Side-chain replacements in an antibody against the iron-only hydrogenase system regulator

Target, the iron-only hydrogenase system regulator from Bacillota: MAQGIFVVGILVDDRANHGPEVQSVLTRFGSTILSRNGIPDPTRSRGIITVTMQSEREDSEKLAAELQGIEGVRARVIHLGDALN

Starting antibody Fv, numbered sequentially along each chain: VH: QVQLVESGPGLVQPSQSLSITCTVSGFLLKFYSIHWVRQSPGKGLEWLGVIERKGETYYNAAFISRLSITKDNSKSQVFFKMNSLQPNDTAVYYCDRLLKGYNALAYWGQGTLVTVSA VL: DVLMTQSPLSLPVSLGDQASISCRSSQTLLHSDGNTYLEWYLQKPGQSPKLLIYKASNRFYGVPDRFSGSGSGTDFTLKISRVEAEDLGVYYCFQTVTDRLTFGGGTKLEIK

In silico complex, binder last:
């Protein structure tokens, strides 16, 4: 399967309680992650995480499925295009 | 990759105890609840109990007097014990990872057949 | 306990047919959080059940779009728009609205 570039947007409610599990999932996919960026939302105790991946589409879908399996976590995947040169 | 594997004795004599070990990989056991379900020809699928991520257990009332579930997060193992087995306890026993965001048993082990001799 | 009743017990089909499987619960599966906790699983011979549908109508990751779930309250339906050979097996409905999980008796999808 051809590799692509995907952006995964992640919203984590109750970051103190759910953040460690989110980080554990991201670590399992670390070989495909080009970058990750986190922004706290201090007014709502939330975390906003953006992950850029170079992977097959199936891997990005697996990541999103695992993240959405965590209570209080929402994830969206955006396919940006073919893998970078 | 997420995996659960049940390891049990296969054959058990009546009135004896059953011990099954569920070994997990591809995730940290401390973050997930593990459920136990069995499947038999006579009764179909039956939920037996759960060990929650922090170690609290809840059992089906029909089994609570003879069922014990424990775990060791550092070994990635969940331990299922059921006492006083009878022939109608013959079944395939599964451990399952519940995904809270789906509220569903998304990952199942392959199951282990336990036969209680007549 | 929530009693789960499936029909039919056996559903013979030809490949390419549409199939429809019913599940009824003895009480509502609508939770106070607004979600309906009804799941559908497929068990192929020699395998463990595989999750198809969660929260009544949502396909799990990797499930083909020929599978669809519908229903509310106490009446639920799983539809397969074009049955393929890999779809044969026993379908189960599960409820997870209560702490004590309960399951339907299964519907065997098989070739005529």
């Amino acid at each position: 399967m051809a590799q692509g570039i995907f952006v995964v947007g992640i919203l984590v409610d109750d970051r103190a309680n759910h953040g460690p599990e989110v980080q554990s999932v991201l670590t399992r996919f670390g070989s495909t992650i080009l970058s990750r960026n986190g922004i706290p939302d201090p007014t709502r105790s939330r975390g906003i995480i953006t992950v850029t991946m170079q992977s097959e589409r199936e891997d990005s879908e697996k990541l999103a499925a695992e993240l959405q399996g965590i209570e209080g976590v929402r994830a969206r995947v955006i396919h940006l295009g073919d893998a970078l040169n | 990759q997420v995996q659960l594997v049940e390891s049990g004795p296969g054959l058990v004599q009546p009135s004896q105890s059953l011990s099954i070990t569920c070994t997990v990989s591809g995730f940290l056991l401390k973050f997930y609840s593990i459920h136990w379900v069995r499947q038999s020809p006579g009764k179909g699928l039956e939920w037996l109990g759960v060990i929650e991520r922090k170690g609290e257990t809840y059992y089906n009332a029909a089994f609570i007097s003879r069922l014990s579930i424990t775990k060791d997060n550092s070994k990635s193992q969940v331990f299922f014990k059921m006492n006083s087995l009878q022939p109608n306890d013959t079944a395939v026993y599964y451990c399952d990872r519940l995904l809270k965001g789906y509220n569903a048993l998304a990952y199942w082990g392959q199951g282990t057949l336990v036969t209680v001799s007549a | 306990d929530v009693l789960m009743t499936q029909s039919p017990l056996s559903l013979p089909v030809s490949l390419g047919d549409q199939a429809s499987i019913s599940c009824r619960s003895s009480q509502t599966l609508l939770h106070s959080d607004g979600n309906t906790y009804l799941e559908w699983y497929l068990q192929k011979p020699g395998q463990s059940p595989k999750l198809l549908i969660y929260k009544a109508s949502n396909r799990f990751y990797g499930v083909p779009d020929r599978f669809s779930g519908s229903g509310s309250g106490t009446d639920f339906t799983l539809k397969i728009s074009r049955v393929e050979a890999e779809d044969l097996g026993v379908y189960y409905c599960f409820q997870t609205v209560t702490d004590r999980l309960t399951f339907g008796g299964g519907t065997k999808l098989e070739i005529k």

All structures here are predicted, and every change in binding is a computer model's assessment of them, not a measurement.

1. Q: VH Leu28 grazes target Ser24, while VH Tyr102 hydrogen-bonds to the backbone of target Ala65 and rests against Gln68 and Gly69. How does VH Leu28→Phe/Tyr102→His compare with the starting design, the first baseline? A: The candidate ranks far lower and has no reliable predicted placement. Histidine is shorter than tyrosine and may miss its contacts on the helix, but either replacement could be responsible.

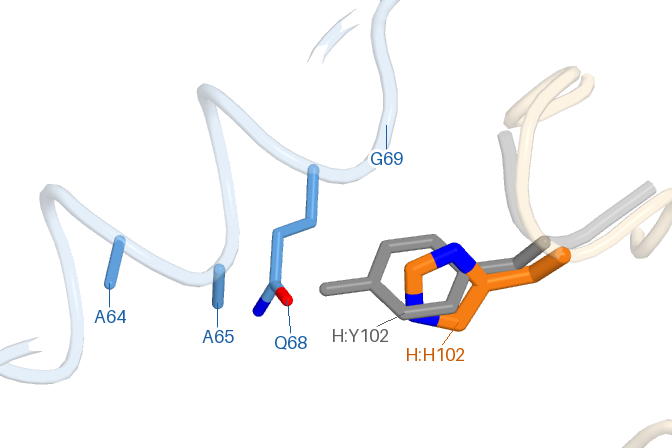
VH Tyr102→His beside target Ala65, Gln68 and Gly69, with the old side chain gray, the new one orange and target residues blue. These views use one predicted model apiece and draw its polar contacts as dashes; some don't hold up in repeat predictions, and the text doesn't count them.

2. Q: VH Arg97 forms a salt bridge with target Glu66 but also lies near the like-charged target Arg28. What comes of VH Arg97→Asn? A: It ranks far lower, with no dependable docking arrangement. Asparagine is short and neutral, so the salt bridge probably matters more than relief from the neighbouring positive charge.

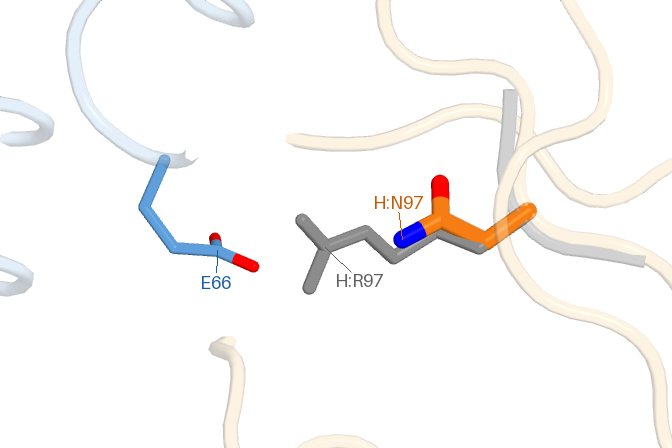
VH Arg97→Asn near target Glu66, with the candidate overlaid on the baseline pose.

3. Q: VL Tyr61, in CDR-L2, lies against target Glu61, Lys62 and Ala65. How does VL Tyr61→Glu fare? A: This candidate falls far lower, and its position on the target is uncertain. Losing the broad ring that covers this stretch of helix is the likely cause, and a negative charge beside target Glu61 may add to the cost.

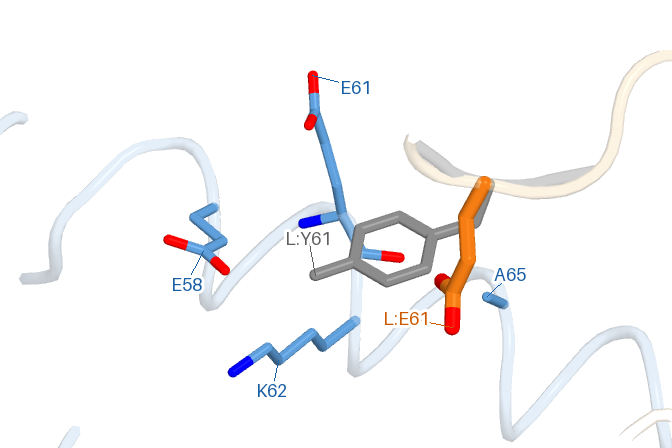
VL Tyr61→Glu, superposed on the baseline pose, with target Glu58, Glu61, Lys62 and Ala65.

4. Q: VH Phe31, in CDR-H1, covers Pro20, Glu21 and Ser24 on another target helix. What is the effect of VH Phe31→Ser? A: The ranking is far lower, and the model cannot place the antibody with confidence. A small, polar serine presumably leaves bare the surface that the phenyl ring buries.

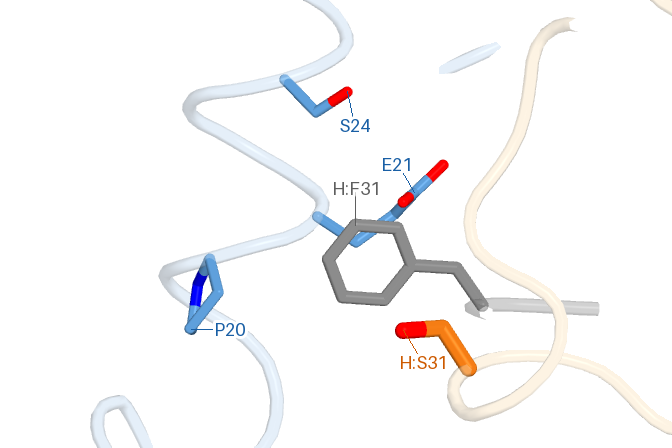
VH Phe31→Ser facing target Pro20, Glu21 and Ser24.

5. Q: VH Leu29 has no consistent target contact, whereas VH Tyr102 touches target Gln68 and Gly69 and bonds to the Ala65 backbone. Where does VH Leu29→Val/Tyr102→Phe land? A: It lands far lower, without a trustworthy pose. Phenylalanine keeps the ring but lacks the hydroxyl, which suggests that the hydrogen bond counts. However, the smaller valine could also unsettle CDR-H1.

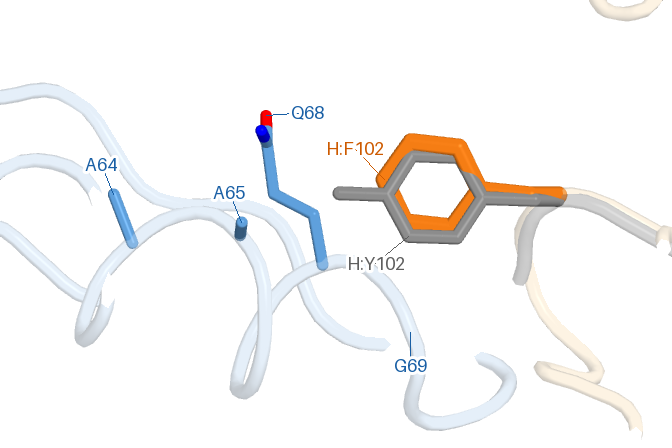
VH Tyr102→Phe near target Ala65, Gln68 and Gly69, overlaid on the baseline pose.

6. Q: VH Arg97 pairs with target Glu66, and VH Gly101 makes a backbone-to-backbone hydrogen bond with target Gly69. What happens with VH Arg97→Gly/Gly101→Asn? A: The pair ranks far lower, and no convincing complex emerges. Removing the arginine is costly by itself in candidate 2 and could explain this result, so the effect of asparagine remains unknown.

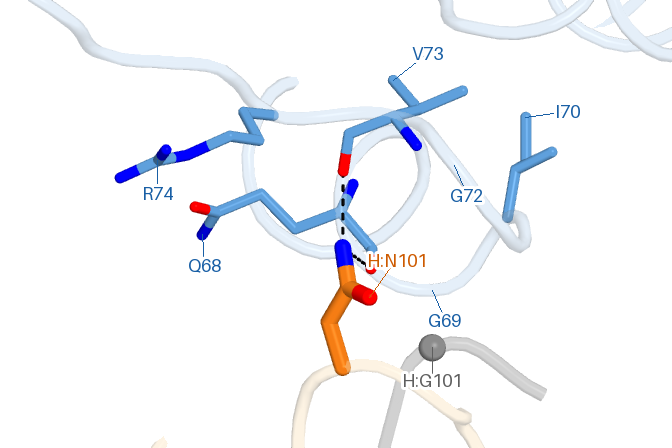
VH Gly101→Asn beside target Gln68, Gly69, Ile70 and Gly72.

7. Q: With the VH Phe31 ring seated on target Pro20, Glu21 and Ser24, how does VH Phe31→Met compare? A: It ranks lower, though the drop is smaller than with serine, and its placement is again uncertain. Methionine's nonpolar bulk may recover some packing, but a flexible chain seems a poor substitute for a flat ring here.

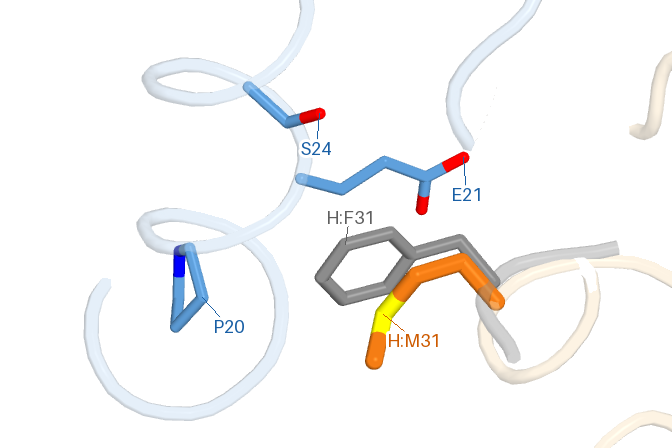
VH Phe31→Met, superposed on the baseline pose, with target Pro20, Glu21 and Ser24.

8. Q: VH Tyr32 leans on target Glu21 and hydrogen-bonds to it. What does VH Tyr32→Lys do? A: It ranks about level with the baseline, which stays unchanged. Lysine forms a salt bridge with target Glu21 in place of the old contacts. VH Arg53 already pairs with that glutamate in the baseline, so a second positive partner may add little.

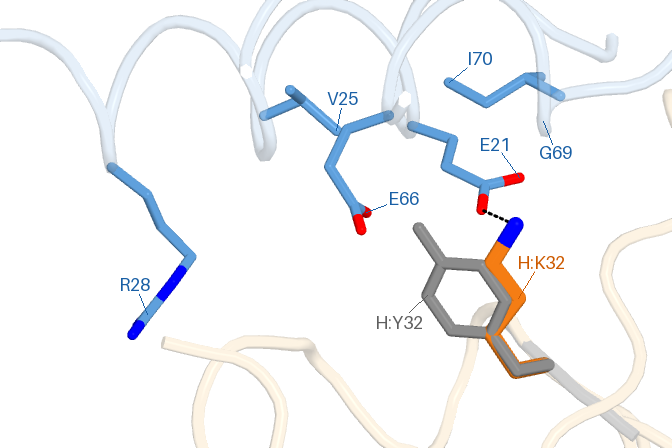
VH Tyr32→Lys among target Glu21, Val25, Arg28 and Glu66.

9. Q: VL Tyr61 spans target Glu61, Lys62 and Ala65. How is VL Tyr61→His ranked? A: Far lower is the result, with no secure docking position. Histidine is aromatic, but its smaller, more polar ring probably cannot cover the helix as tyrosine does.

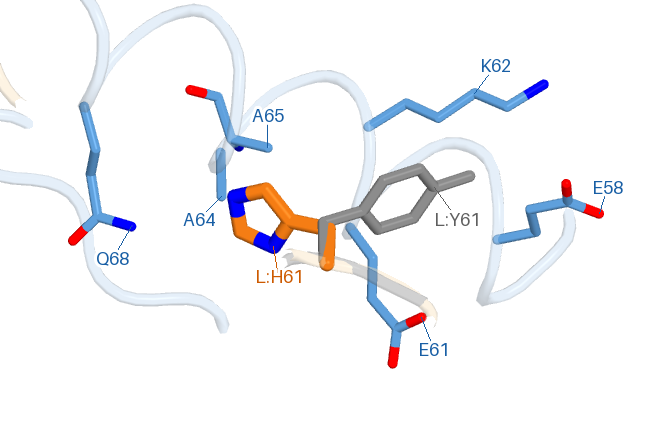
VL Tyr61→His near target Glu61, Lys62 and Ala65, overlaid on the baseline pose.

10. Q: VH Phe31 rests on target Pro20, Glu21 and Ser24, and the VH Gly101 backbone bonds to target Gly69. What follows from VH Phe31→Ser/Gly101→Thr? A: The candidate ranks far lower and cannot be positioned reliably. Branched threonine might strain a tight turn in CDR-H3, but the serine alone produces a large drop, so this says little about threonine.

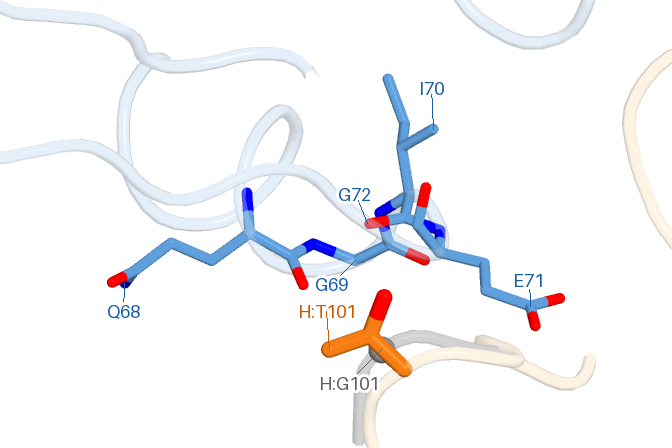
VH Gly101→Thr, superposed on the baseline pose, with target Gln68, Gly69, Ile70 and Glu71.

11. Q: VH Leu99 sits against target Gly69, while VL Asp99 makes no lasting contact with the target. How does VH Leu99→Met/VL Asp99→Thr fare? A: It ranks higher, and both replacements enter the baseline. Methionine keeps the contact with target Gly69 and also reaches Glu66, while the threonine still has no steady partner on the target. A longer, unbranched side chain may fit the helix surface better, though removing the VL charge could help indirectly, and neither replacement is tested alone.

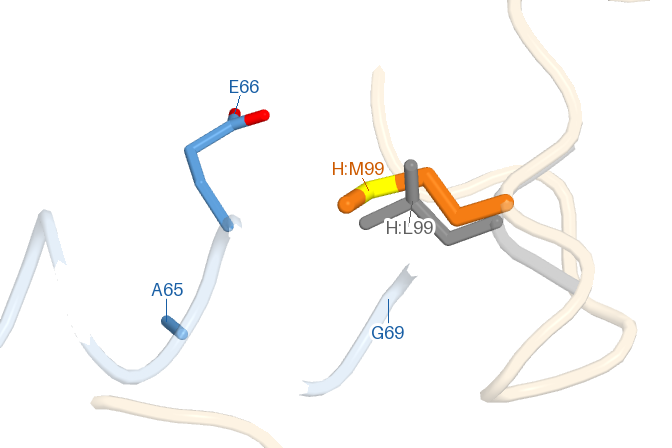
VH Leu99→Met against target Ala65, Glu66 and Gly69.

12. Q: VH Tyr32 offers target Glu21 both packing and a hydrogen bond. What is the outcome of VH Tyr32→His? A: The candidate moves higher and becomes the baseline. Histidine only brushes target Glu21, so the contacts do not explain the gain. Together with the lysine result, this suggests that a strong interaction with Glu21 is not what this position needs.

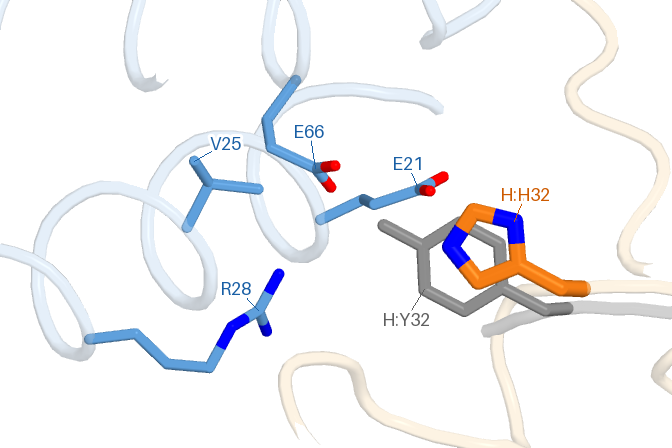
VH Tyr32→His among target Glu21, Val25, Arg28 and Glu66.

13. Q: In the current baseline, VH Leu28 makes only glancing contact with target Ser24 and Arg28. What does VH Leu28→Pro bring? A: It brings a far lower ranking and no well-defined pose. Such light contacts hardly account for the drop. The leucine may instead help shape CDR-H1, which proline's constrained backbone could distort.

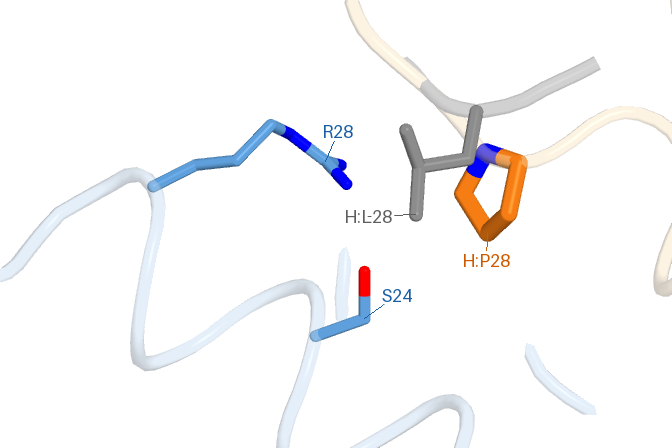
VH Leu28→Pro near target Ser24 and Arg28.

14. Q: VH Leu28 skims target Ser24 and Arg28, and VL Tyr61 covers target Glu61, Lys62 and Ala65. How does VH Leu28→Asp/VL Tyr61→Lys compare? A: It ranks far lower, and the model settles on no clear complex. Each new charge has an opposite charge nearby on the target, but any attraction apparently fails to repay the loss of two largely nonpolar side chains. Their separate costs are unknown.

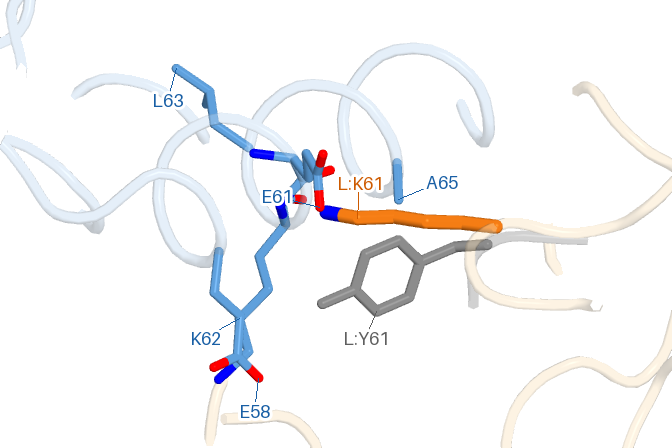
VL Tyr61→Lys near target Glu58, Glu61, Lys62 and Ala65, overlaid on the baseline pose.

15. Q: VH Arg97 bridges to target Glu66, and VL Tyr61 lies along target Glu61, Lys62 and Ala65. Where does VH Arg97→Thr/VL Tyr61→Met stand? A: It stands far lower than the baseline. Methionine touches the same target residues as tyrosine, but threonine has no stable contact. VH Arg53 loses its salt bridge with target Glu21, and VH Met99 loses touch with target Glu66, which now meets VH Val2. The missing arginine is a plausible cause, although methionine may also fit less well than the ring.

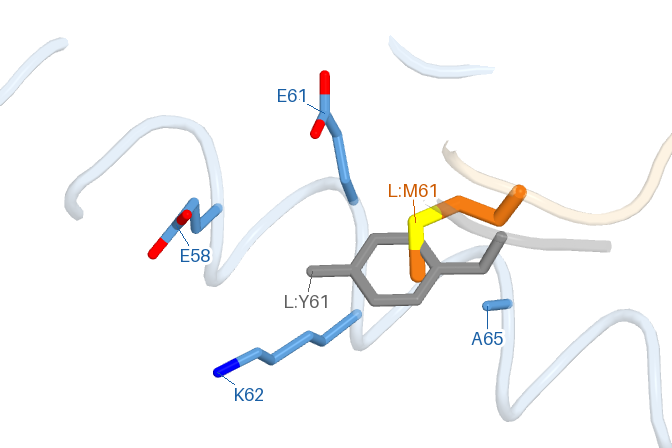
VL Tyr61→Met against target Glu58, Glu61, Lys62 and Ala65.

16. Q: VH Tyr102 combines a hydrogen bond to the target Ala65 backbone with packing against Gln68 and Gly69. What does VH Tyr102→Leu do by itself? A: The ranking drops far lower. Leucine retains only the contact with target Gly69. VH Arg97 is no longer close to target Arg28, but any relief from repulsion does not compensate. This lone replacement shows that the tyrosine matters to the prediction, probably through both its ring and its hydroxyl.

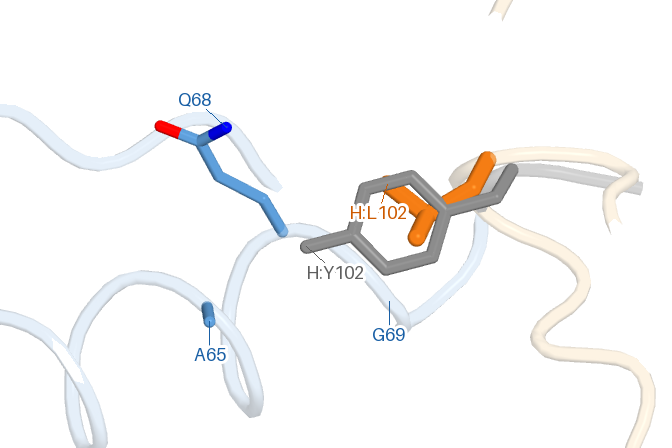
VH Tyr102→Leu beside target Ala65, Gln68 and Gly69.

17. Q: VH Phe27 lightly touches target Arg28, while VH Tyr102 engages target Ala65, Gln68 and Gly69. What results from VH Phe27→Asp/Tyr102→Arg? A: This candidate ranks far lower, and the antibody docks differently. Aspartate finds no steady partner, and arginine merely grazes target Ala2, Asp82 and Ala83. Losing the tyrosine may release CDR-H3 from its site, though a charge in place of VH Phe27 could also disrupt CDR-H1.

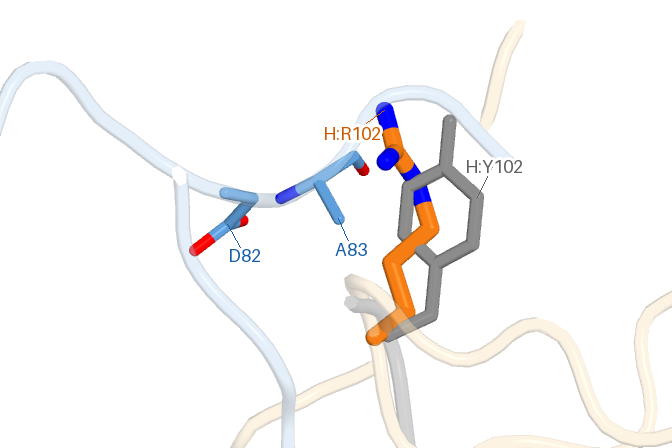
VH Tyr102→Arg near target Asp82 and Ala83, with the baseline antibody overlaid on the new pose.

18. Q: VH Leu98, in CDR-H3, has no persistent contact with the target. How does VH Leu98→Phe fare? A: It ranks higher and is carried forward as the baseline. Phenylalanine makes no steady target contact either, so the contacts offer no explanation. The larger ring might support the loop from within the antibody.

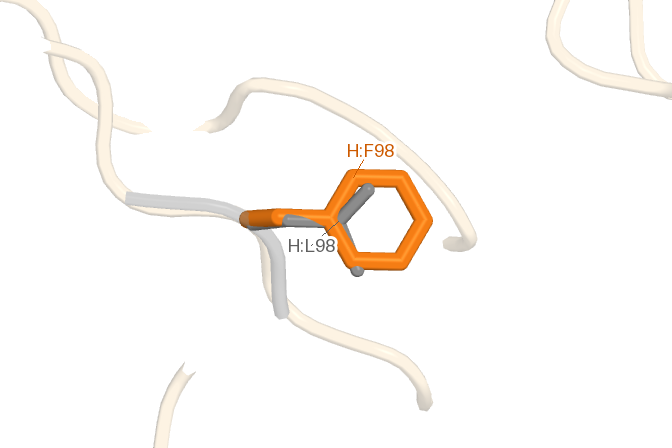
VH Leu98→Phe, with no target residue near enough to be drawn.

The best design overall is candidate 18, which carries VH Tyr32→His/Leu98→Phe/Leu99→Met/VL Asp99→Thr. It ranks far higher than the starting design, and its predicted interface is moderately confident.

Final sequence: VH: QVQLVESGPGLVQPSQSLSITCTVSGFLLKFHSIHWVRQSPGKGLEWLGVIERKGETYYNAAFISRLSITKDNSKSQVFFKMNSLQPNDTAVYYCDRFMKGYNALAYWGQGTLVTVSA VL: DVLMTQSPLSLPVSLGDQASISCRSSQTLLHSDGNTYLEWYLQKPGQSPKLLIYKASNRFYGVPDRFSGSGSGTDFTLKISRVEAEDLGVYYCFQTVTTRLTFGGGTKLEIK

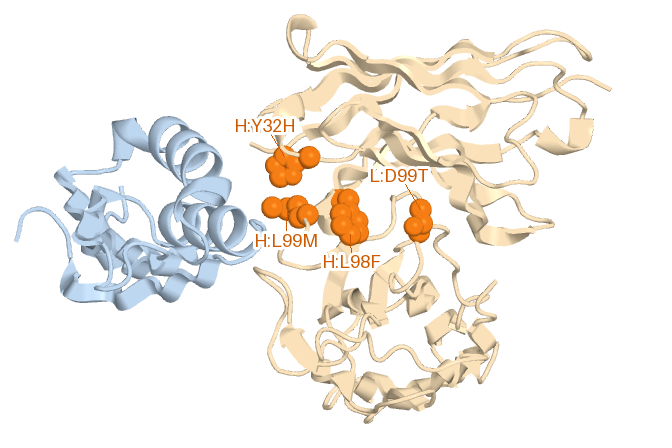
The whole final complex, with the target pale blue, the antibody pale orange and side chains that differ from the start as orange spheres.

For this target, the predictions favor a binder that covers two helical patches with aromatic rings and pairs their glutamates with arginines. On one patch, VH Phe31 covers target Pro20, Glu21 and Ser24, while VH Arg53 pairs with Glu21. On the other, VL Tyr61 lies across target Glu61, Lys62 and Ala65, VH Arg97 pairs with target Glu66, and VH Tyr102 supplies a ring for target Gln68 and Gly69 and a hydrogen bond to the Ala65 backbone.

The backbones of VH Lys100 and Gly101 bond to target Gly69, with flexible, nonpolar VH Met99 alongside, although the need for glycine is never tested alone. Hydrogen bonds from VH Gly26 to target Arg28 and from VH Gln1 to target Lys62 complete the modelled interface, but these positions are not varied.

The predictions argue against trading VH Phe31, VH Tyr102 or VL Tyr61 for smaller, more flexible or charged side chains, against a short, neutral residue at VH 97, and against proline at VH 28. They favor keeping the main contacts intact and making modest changes beside them, such as histidine at VH 32 and phenylalanine at VH 98, where a higher ranking comes without a new target contact at either position.